# Side-chain requirements of a nanobody against RNA pyrophosphohydrolase

A glutamate on a strand of RNA pyrophosphohydrolase from a Rhodospirillaceae bacterium distinguishes the site examined here: two tyrosines and a threonine of the starting nanobody converge on it. All structures and binding effects that follow come from computation, not measurement.

Target sequence: MVTDLYRSGVGIMLLNTERRILMGKRIGVESRAWQMPQGGIDECEDPQSAAVRELLEEVGTDKIEILGVSKSWLRYDLPGNMAATSWNGKYKGQRQKWFAMMFTGLDSDINLYTSEHPEFEEWAWMEPEKCLQEIIDFKKLLYRSVFKEFAKFLSS

Starting nanobody: DVQLVESGGGLVQAGGSLRVSCAASGRTDSLLAMGWFRQAPGKEREFVAAIYLDFGSTYYADSVKGRFTISRDSAKNTVYLQMNSLKPEDTAVYYCAARDSNRLGITRESSYYQYWGQGTQVTVSS

A model of the two together, with the target as the first chain:
């Protein structure tokens, strides 16, 4: 059975009331470091619980309302050199359930350093077009799929 | 273009239960969320509960958590508020409200809701 070609994870499209998307700049990455929060699903963990946990770990807040979840698992492939060095080369990429969330807190509630292993060193609210410009090339198709799936939250 | 009709209000003794419902009709295809607000005599309207129509996530005022449950009929744009363990303090006119996707917002803030019902009276006697 070839069900383990993609590592299972979640992604979070966190919106503010101006329809801008939270992006974080990954620590230690020099180019194309900006991304939406994401992470793996732990053993026996449902995707929604994983999304809230990853948000709390990476962004430091759970003041959100969930607007929706992607209907299917959305995939991206890793470049061959990255696939060879990730998870002993077991996976060719990731499959992710994506969650659209409304931020209900204040910008001051965002704290990138609540976890012992911070993921991000900066954050910003970005327009969708800017998100597509900033994300690493091999995730651009994934981000387009996410924005298509959640289009009703992005345009008036 | 969107009409909201509440039903199910009435008089109930403290500790009792009551279910109110709200049916949405008209141009409902863009509705994002529906919810309930209440207004007691001499008080400001306050948030009670809301549900996002697609995903089904629910949000409650602290004063009603564990006692009230909001739900919806997935085949219709109708929401229900099941009110258990009612207290005299729950006496109010209960208003159904709905919000479309024209403006993202927070379910507990009434200013984000464009459509309102006429209200239904709930009276809890001691």
């Amino acid at each position: 059975m070839v069900t383990d070609l993609y590592r299972s994870g979640v992604g979070i499209m966190l919106l503010n009331t101006e329809r801008r998307i939270l992006m974080g700049k990954r620590i230690g990455v020099e180019s194309r470091a900006w991304q939406m929060p994401q992470g793996g699903i732990d053993e026996c963990e449902d995707p929604q619980s994983a999304a809230v946990r990853e948000l709390l770990e990476e962004v430091g807040t759970d003041k959100i309302e969930i607007l929706g979840v992607s209907k299917s698992w959305l995939r991206y492939d890793l470049p061959g050199n990255m696939a060879a060095t990730s998870w002993n080369g077991k996976y060719k990429g990731q499959r992710q359930k994506w969650f659209a969330m409304m931020f209900t807190g204040l910008d001051s509630d965002i704290n990138l350093y609540t976890s012992e292993h911070p993921e991000f060193e900066e954050w910003a609210w970005m327009e969708p077009e800017k998100c597509l410009q900033e994300i690493i090339d091999f995730k651009k198709l994934l981000y387009r799929s996410v924005f298509k799936e959640f289009a009703k939250f992005l345009s008036s | 273009d969107v009409q909201l009709v509440e039903s199910g209000g009435g008089l109930v003794q403290a500790g009792g239960s009551l279910r109110v419902s709200c049916a949405a009709s008209g141009r409902t295809d863009s509705l994002l969320a529906m919810g309930w607000f209440r207004q007691a005599p001499g008080k400001e309207r306050e948030f009670v509960a809301a549900i996002y129509l697609d995903f089904g996530s629910t949000y409650y005022a602290d004063s009603v958590k564990g006692r009230f449950t909001i739900s919806r009929d997935s085949a219709k744009n109708t929401v229900y508020l099941q009110m258990n363990s009612l207290k005299p303090e729950d006496t109010a006119v209960y208003y159904c409200a709905a919000r479309d996707s024209n403006r993202l917002g927070i379910t507990r803030e009434s200013s984000y809701y464009q459509y309102w019902g006429q209200g239904t009276q709930v009276t809890v006697s001691s």

Numbering is sequential along each chain, with no antibody scheme applied. The glutamate is target E65, met by binder Y52 and Y59 from the CDR2 loop and T107 from CDR3. CDR2 also follows the target strand from I66 to V69, CDR3 reaches target R19, and CDR1 meets a target helix at F153. Each candidate is made from the parent, the best design so far, and its edits are carried forward only if it improves on that parent.

## 1. S57D

Binder S57, in CDR2, hydrogen-bonds to the backbone of target I66. S57D is expected to lower affinity sharply. The candidate has no reliable bound pose. Aspartate may fail to replace the hydroxyl as a hydrogen-bond donor, and it would bring negative charge near target E65.

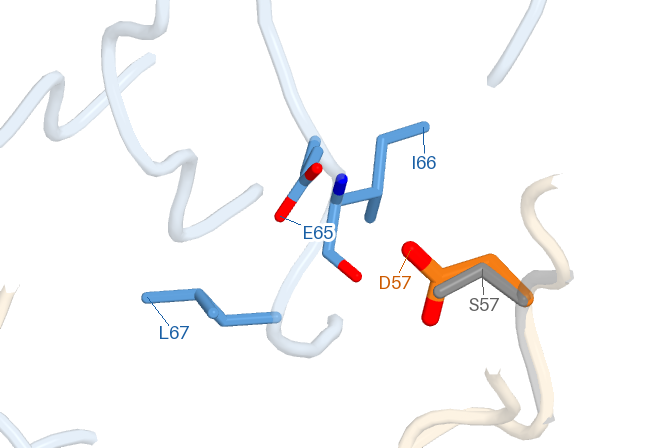
S57D is overlaid on the parent's pose, with the old side chain gray, the new one orange, and target E65, I66 and L67 blue. Each close-up shows one of several predicted models, with close polar atoms joined by dashes; some don't hold up in repeat predictions, and the text doesn't count them.

## 2. L32T/R108P/Y112F

Binder L32, in CDR1, rests against target F153, while R108 and Y112 in CDR3 graze target E65 and T17, respectively. Following L32T/R108P/Y112F, the nanobody is predicted to bind far less tightly. No convincing complex emerges. Lost hydrophobic contact or a loop distorted by proline could be responsible, but the effects cannot be separated.

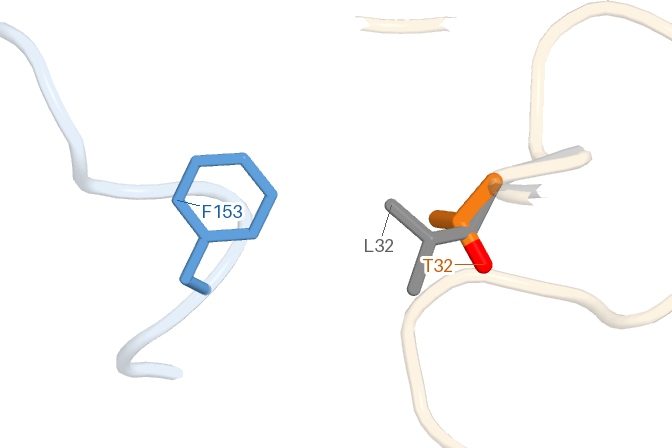
L32T is overlaid on the parent's pose beside target F153.

## 3. S57F/I106R

Binder S57 bonds to the target backbone at I66, and I106 in CDR3 lies against target T104. The computed effect of S57F/I106R is to reduce binding greatly. The binder's placement becomes uncertain. Both replacements are bulkier and one removes a hydroxyl, so crowding and a lost hydrogen bond are reasonable suspects.

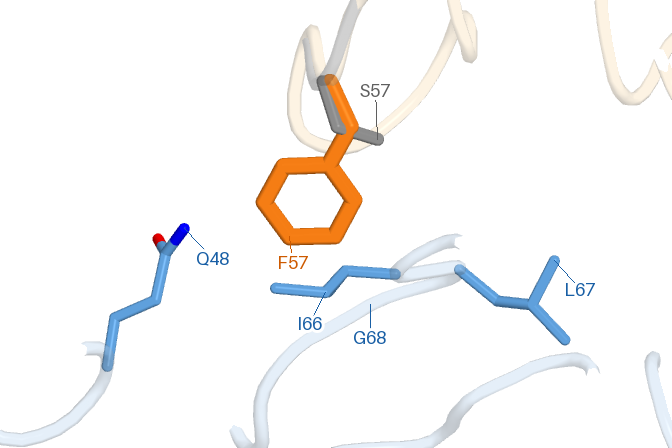
S57F is overlaid on the parent's pose near target Q48, I66, L67 and G68.

## 4. D54E/T107N/R108H

Binder D54, in CDR2, forms a salt bridge with target K152. Binder T107 holds target E65 through backbone and side-chain hydrogen bonds, while its neighbor R108 only brushes it. The modelled interface after D54E/T107N/R108H is plausibly much less stable. Without a dependable pose, disturbed bonding around the glutamate is only one possible cause.

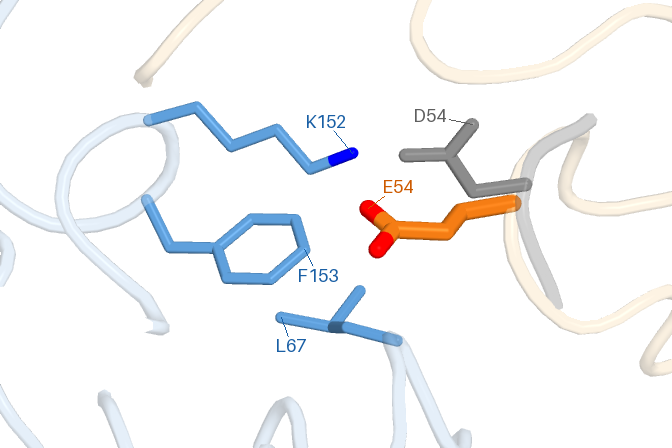
D54E is overlaid on the parent's pose near target L67, K152 and F153.

## 5. Y52N/F55Y

In CDR2, Y52 hydrogen-bonds to target E65 and lies against both it and L67, while binder F55 covers target Q48, I66, G68 and V69. One would expect the Y52N/F55Y variant to bind far more weakly than the parent. Binder Y55 gains a hydrogen bond to target Q48, but binder N52 scarcely reaches the strand, and binder T107 loses its packing against the glutamate. Removing the ring at position 52 probably leaves this region poorly supported.

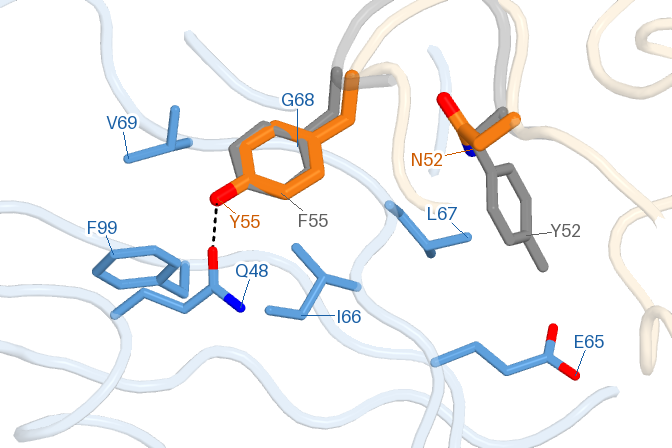
Y52N and F55Y are shown with target Q48, E65 through V69, and F99.

## 6. F55Y/Y112Q

Binder F55 spans target Q48 and the strand, whereas binder Y112 has only marginal contact with target T17. F55Y/Y112Q is expected to leave affinity essentially intact, and the parent stays. Binder Y55 keeps the packing and bonds to target Q48, while Q112 makes no lasting contact. This tolerance of F55Y points to Y52N as the likely liability in candidate 5.

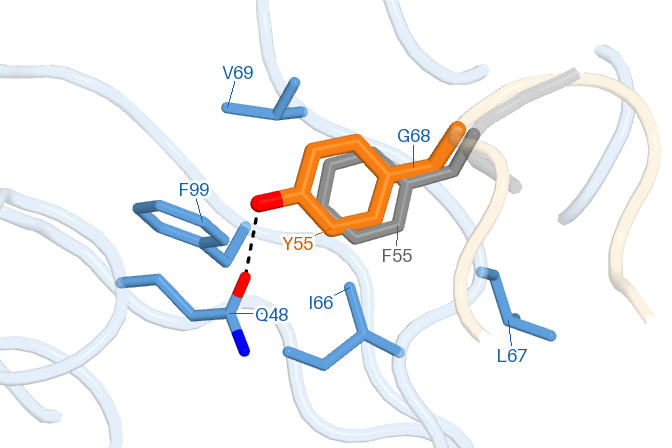
F55Y is shown with target Q48, I66 through V69, and F99.

## 7. Y52H/D54W/I106R

Binder Y52 engages target E65 and L67, binder D54 pairs with target K152, and binder I106 meets target T104. Following Y52H/D54W/I106R, binding is predicted to be much weaker. The complex cannot be placed reliably. Shortening the tyrosine while adding two large side chains may spoil the fit, though no single edit can be blamed.

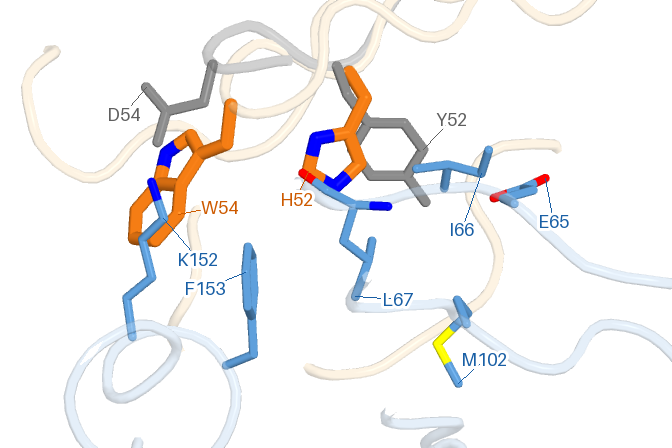
Y52H and D54W are overlaid on the parent's pose near target E65, L67, K152 and F153.

## 8. N102Q/R103Q

In CDR3, the backbone of N102 hydrogen-bonds to target R19, which binder R103 touches lightly. What N102Q/R103Q does in the model is reduce binding severely. Neither glutamine holds a steady contact, and the binder shifts. Because the lost bond comes from the backbone, these side chains may act through the shape of the loop.

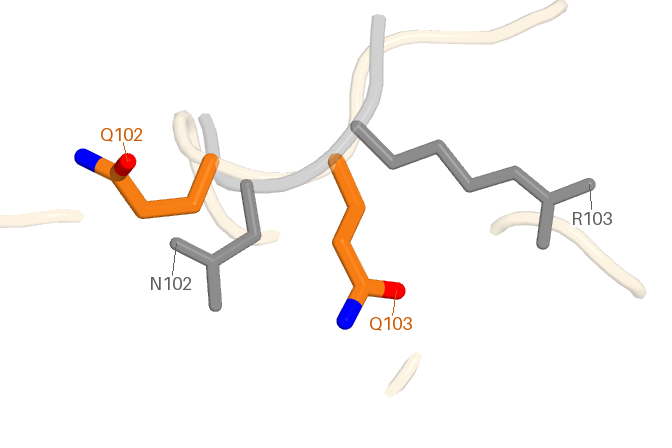
N102Q and R103Q are shown with the parent overlaid on the new pose.

## 9. F55V/I106V

Binder F55 lies over target Q48, I66, G68 and V69, and binder I106 adjoins target T104. The predicted interface after F55V/I106V is plausibly more stable, and this candidate becomes the parent. Binder V55 sits against target I66, L67 and G68, while V106 keeps its predecessor's contact. Nearby, binder L104 trades target L15 for F153. Smaller hydrophobic side chains may let the loops settle more comfortably, but neither valine earns the credit alone.

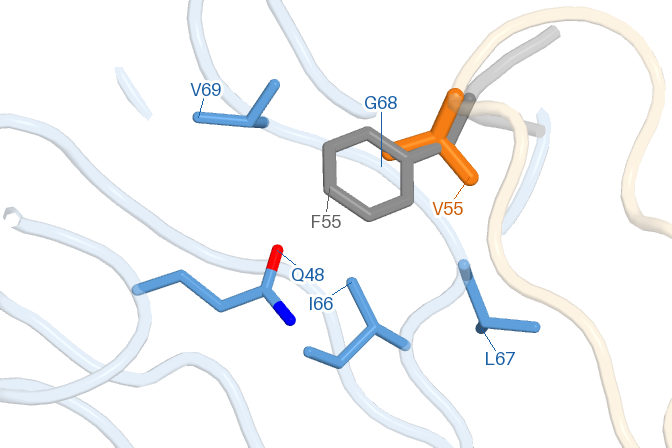
F55V is shown with target Q48 and I66 through V69.

## 10. L32M

Binder L32 provides the CDR1 contact with target F153. One would expect the L32M variant to bind more weakly than the parent. Methionine still meets the ring, but binder L104 leaves target F153 and returns to target L15. The longer, more flexible chain may disturb how the two loops share this hydrophobic patch.

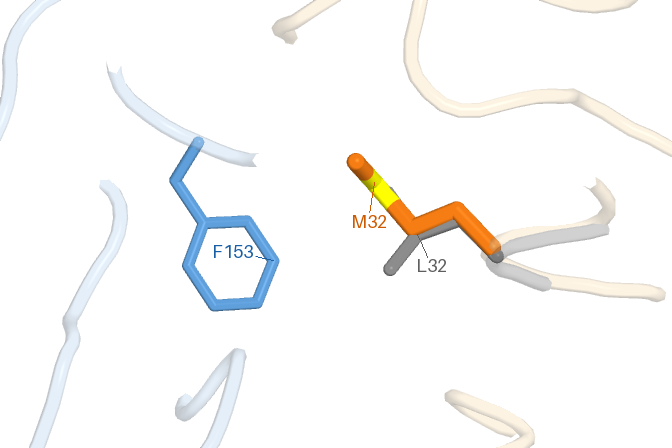
L32M is shown beside target F153.

## 11. N102S

Binder N102 reaches target R19 through a backbone hydrogen bond. N102S is expected to raise affinity, and it is carried forward with the two valines. Serine keeps the same bond, and binder L104 loses contact with target F153, so the contacts do not explain the gain. A small residue may suit the loop, which would also fit the setback with glutamine in candidate 8.

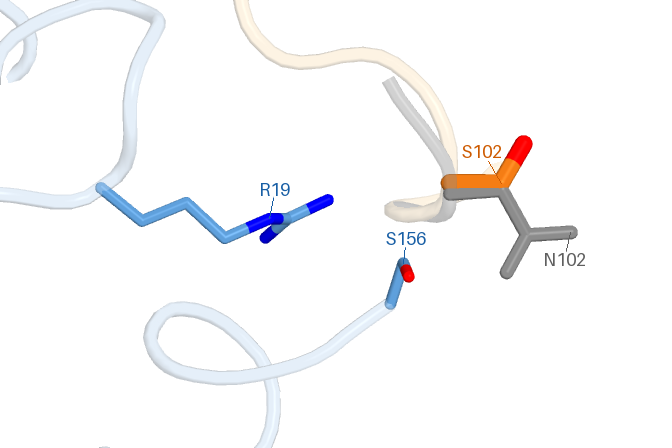
N102S is shown with target R19 and S156.

## 12. Y52S/R103K

Binder Y52 bonds to target E65 and covers L67 on the same strand, while binder R103 skims target R19. Following Y52S/R103K, the nanobody is predicted to bind far less tightly. Lysine remains peripheral, and serine hardly reaches the strand. The pose shifts, separating binder V55 from target L67 and breaking the bond from binder S57 to target I66. As in candidate 5, the tyrosine appears to brace its neighbors.

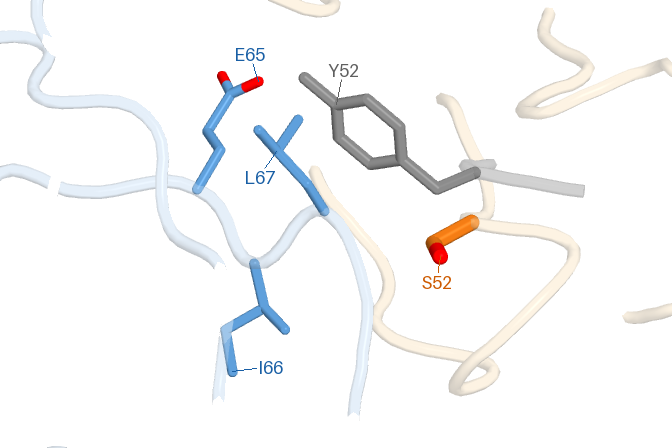
Y52S is shown with target E65, I66 and L67.

## 13. Y52F/Y59V

Both CDR2 tyrosines lie against target E65, with Y52 bonding to it and Y59 to the backbone of target I66. The computed effect of Y52F/Y59V is a large loss of binding. Phenylalanine preserves the packing without the hydrogen bond, and valine has no stable contact. Binder V55, S57 and V106 each lose an interaction too, suggesting that one or both tyrosines organize the wider interface.

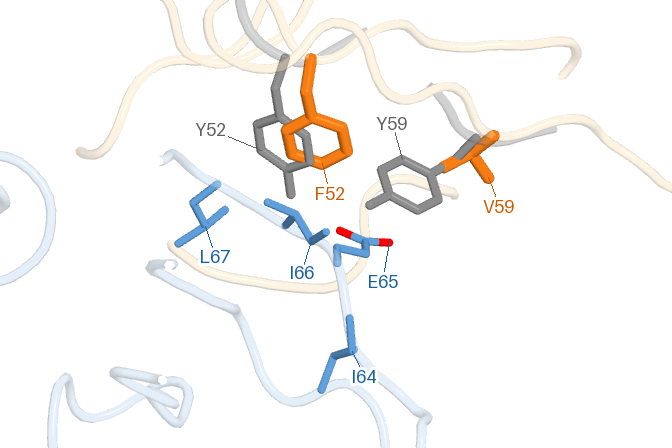
Y52F and Y59V are shown with target I64 through L67.

## 14. Y59E

Binder Y59 offers its ring to target E65 and a hydrogen bond to the target backbone at I66. The modelled interface after Y59E is plausibly far less stable. No trustworthy pose remains. Glutamate probably forfeits both interactions while setting one negative charge beside another.

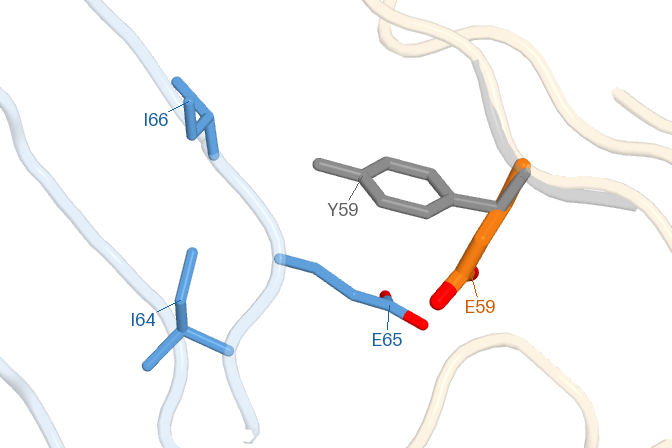
Y59E is overlaid on the parent's pose near target I64, E65 and I66.

## 15. Y52E

Binder Y52 lies across target E65 and L67, hydrogen-bonding to the former. One would expect the Y52E variant to bind much more weakly than the parent. Its bound arrangement is unresolved. Charge repulsion may contribute, but candidates with neutral replacements also fare badly, so loss of tyrosine's combined ring and hydroxyl is the broader inference.

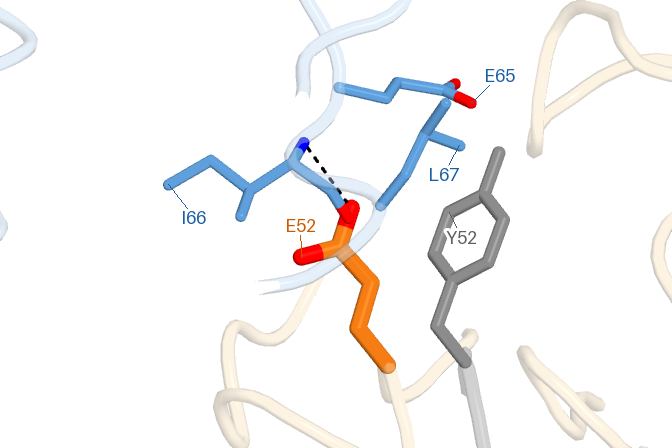
Y52E is shown with target E65, I66 and L67.

## 16. V55L

In the current parent, binder V55 contacts the target strand from I66 to V69. V55L is expected to lower affinity substantially. Leucine retains only target I66, although binder L104 regains target L15. Size alone is an unlikely explanation, since phenylalanine and tyrosine both lie along this strand in earlier designs. Leucine's branching may simply match the surface poorly.

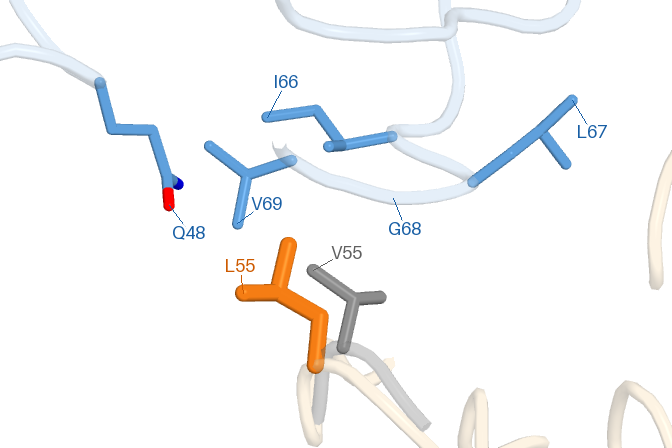
V55L is shown with target Q48 and I66 through V69.

## 17. S57L/G105F

Binder S57 bonds to the backbone of target I66, and G105 in CDR3 lightly contacts target T17, E65 and M102. Following S57L/G105F, binding is predicted to weaken greatly. No well-defined complex results. As with the other replacements of S57, the hydroxyl is lost, and a ring in place of glycine may also crowd or strain CDR3.

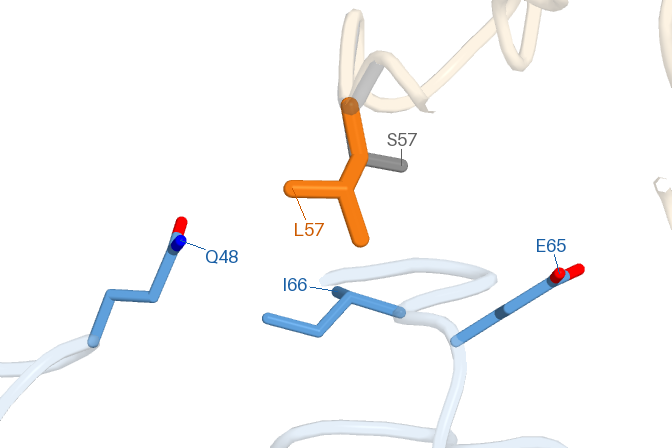
S57L is overlaid on the parent's pose near target Q48, E65 and I66.

## 18. D54E/V106S/T107S

Binder D54 pairs with target K152, binder V106 rests on target T104, and binder T107 both packs against and bonds to target E65. What D54E/V106S/T107S does in the prediction is boost binding, and all three edits are kept.

Binder E54 gives up the salt bridge. Binder S106 adds a hydrogen bond to target E65 while still touching target T104, and binder S107 keeps both bonds to the glutamate, though not the packing. Binder L104 gains target L15 and F153. Fuller hydrogen bonding and this added hydrophobic contact may outweigh the lost ion pair, although no edit is isolated. Since D54E is tolerated here, it is less likely to be the main problem in candidate 4.

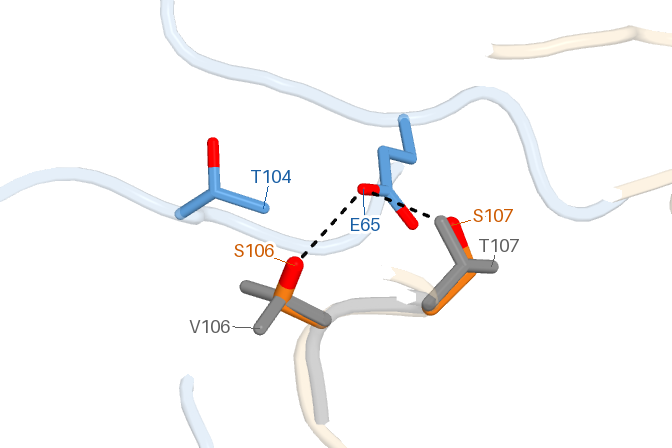
V106S and T107S are shown with target E65 and T104.

## The resulting design and the preferences of the site

Candidate 18 is the best design overall. It carries D54E/F55V/N102S/I106S/T107S relative to the start, is predicted to bind far better, and has a confidently modelled interface.

Final nanobody: DVQLVESGGGLVQAGGSLRVSCAASGRTDSLLAMGWFRQAPGKEREFVAAIYLEVGSTYYADSVKGRFTISRDSAKNTVYLQMNSLKPEDTAVYYCAARDSSRLGSSRESSYYQYWGQGTQVTVSS

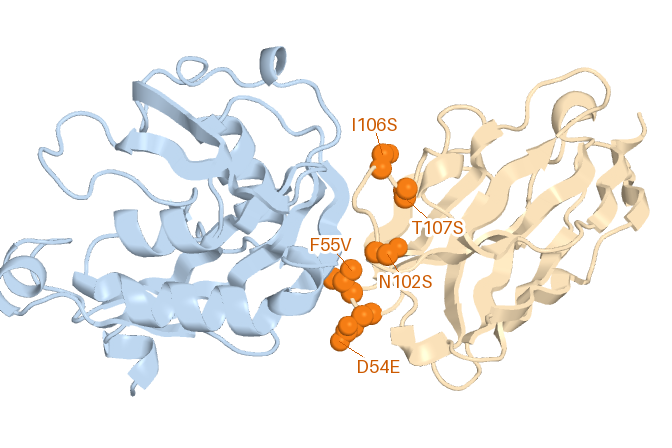
The final complex shows the target in pale blue and the binder in pale orange, with side chains that differ from the start as orange spheres.

The predictions favor a binder that surrounds target E65 with neutral hydrogen-bond donors and also satisfies the backbone of target I66. In CDR2, this means tyrosines at 52 and 59, each supplying a ring and a hydroxyl, and serine at 57. Every candidate that alters one of these three fares much worse. In CDR3, serines at 106 and 107 complete the network, though the evidence for them comes from a combined edit.

Around this center, the predictions favor valine at binder position 55 against the strand, leucine at 32 against target F153, and a small serine at 102, whose backbone joins that of binder S101 in holding target R19. Binder L104, never edited, adds packing against target L15, R19 and F153. The salt bridge to target K152 appears dispensable in the final setting.

The clearest changes to avoid are acidic residues at binder positions 52, 57 and 59, near the target's own glutamate. Leucine at 55 and, less severely, methionine at 32 are also disfavored despite looking conservative. Bulky residues at 57, 105 and 106 remain suspect, although they appear only alongside other edits.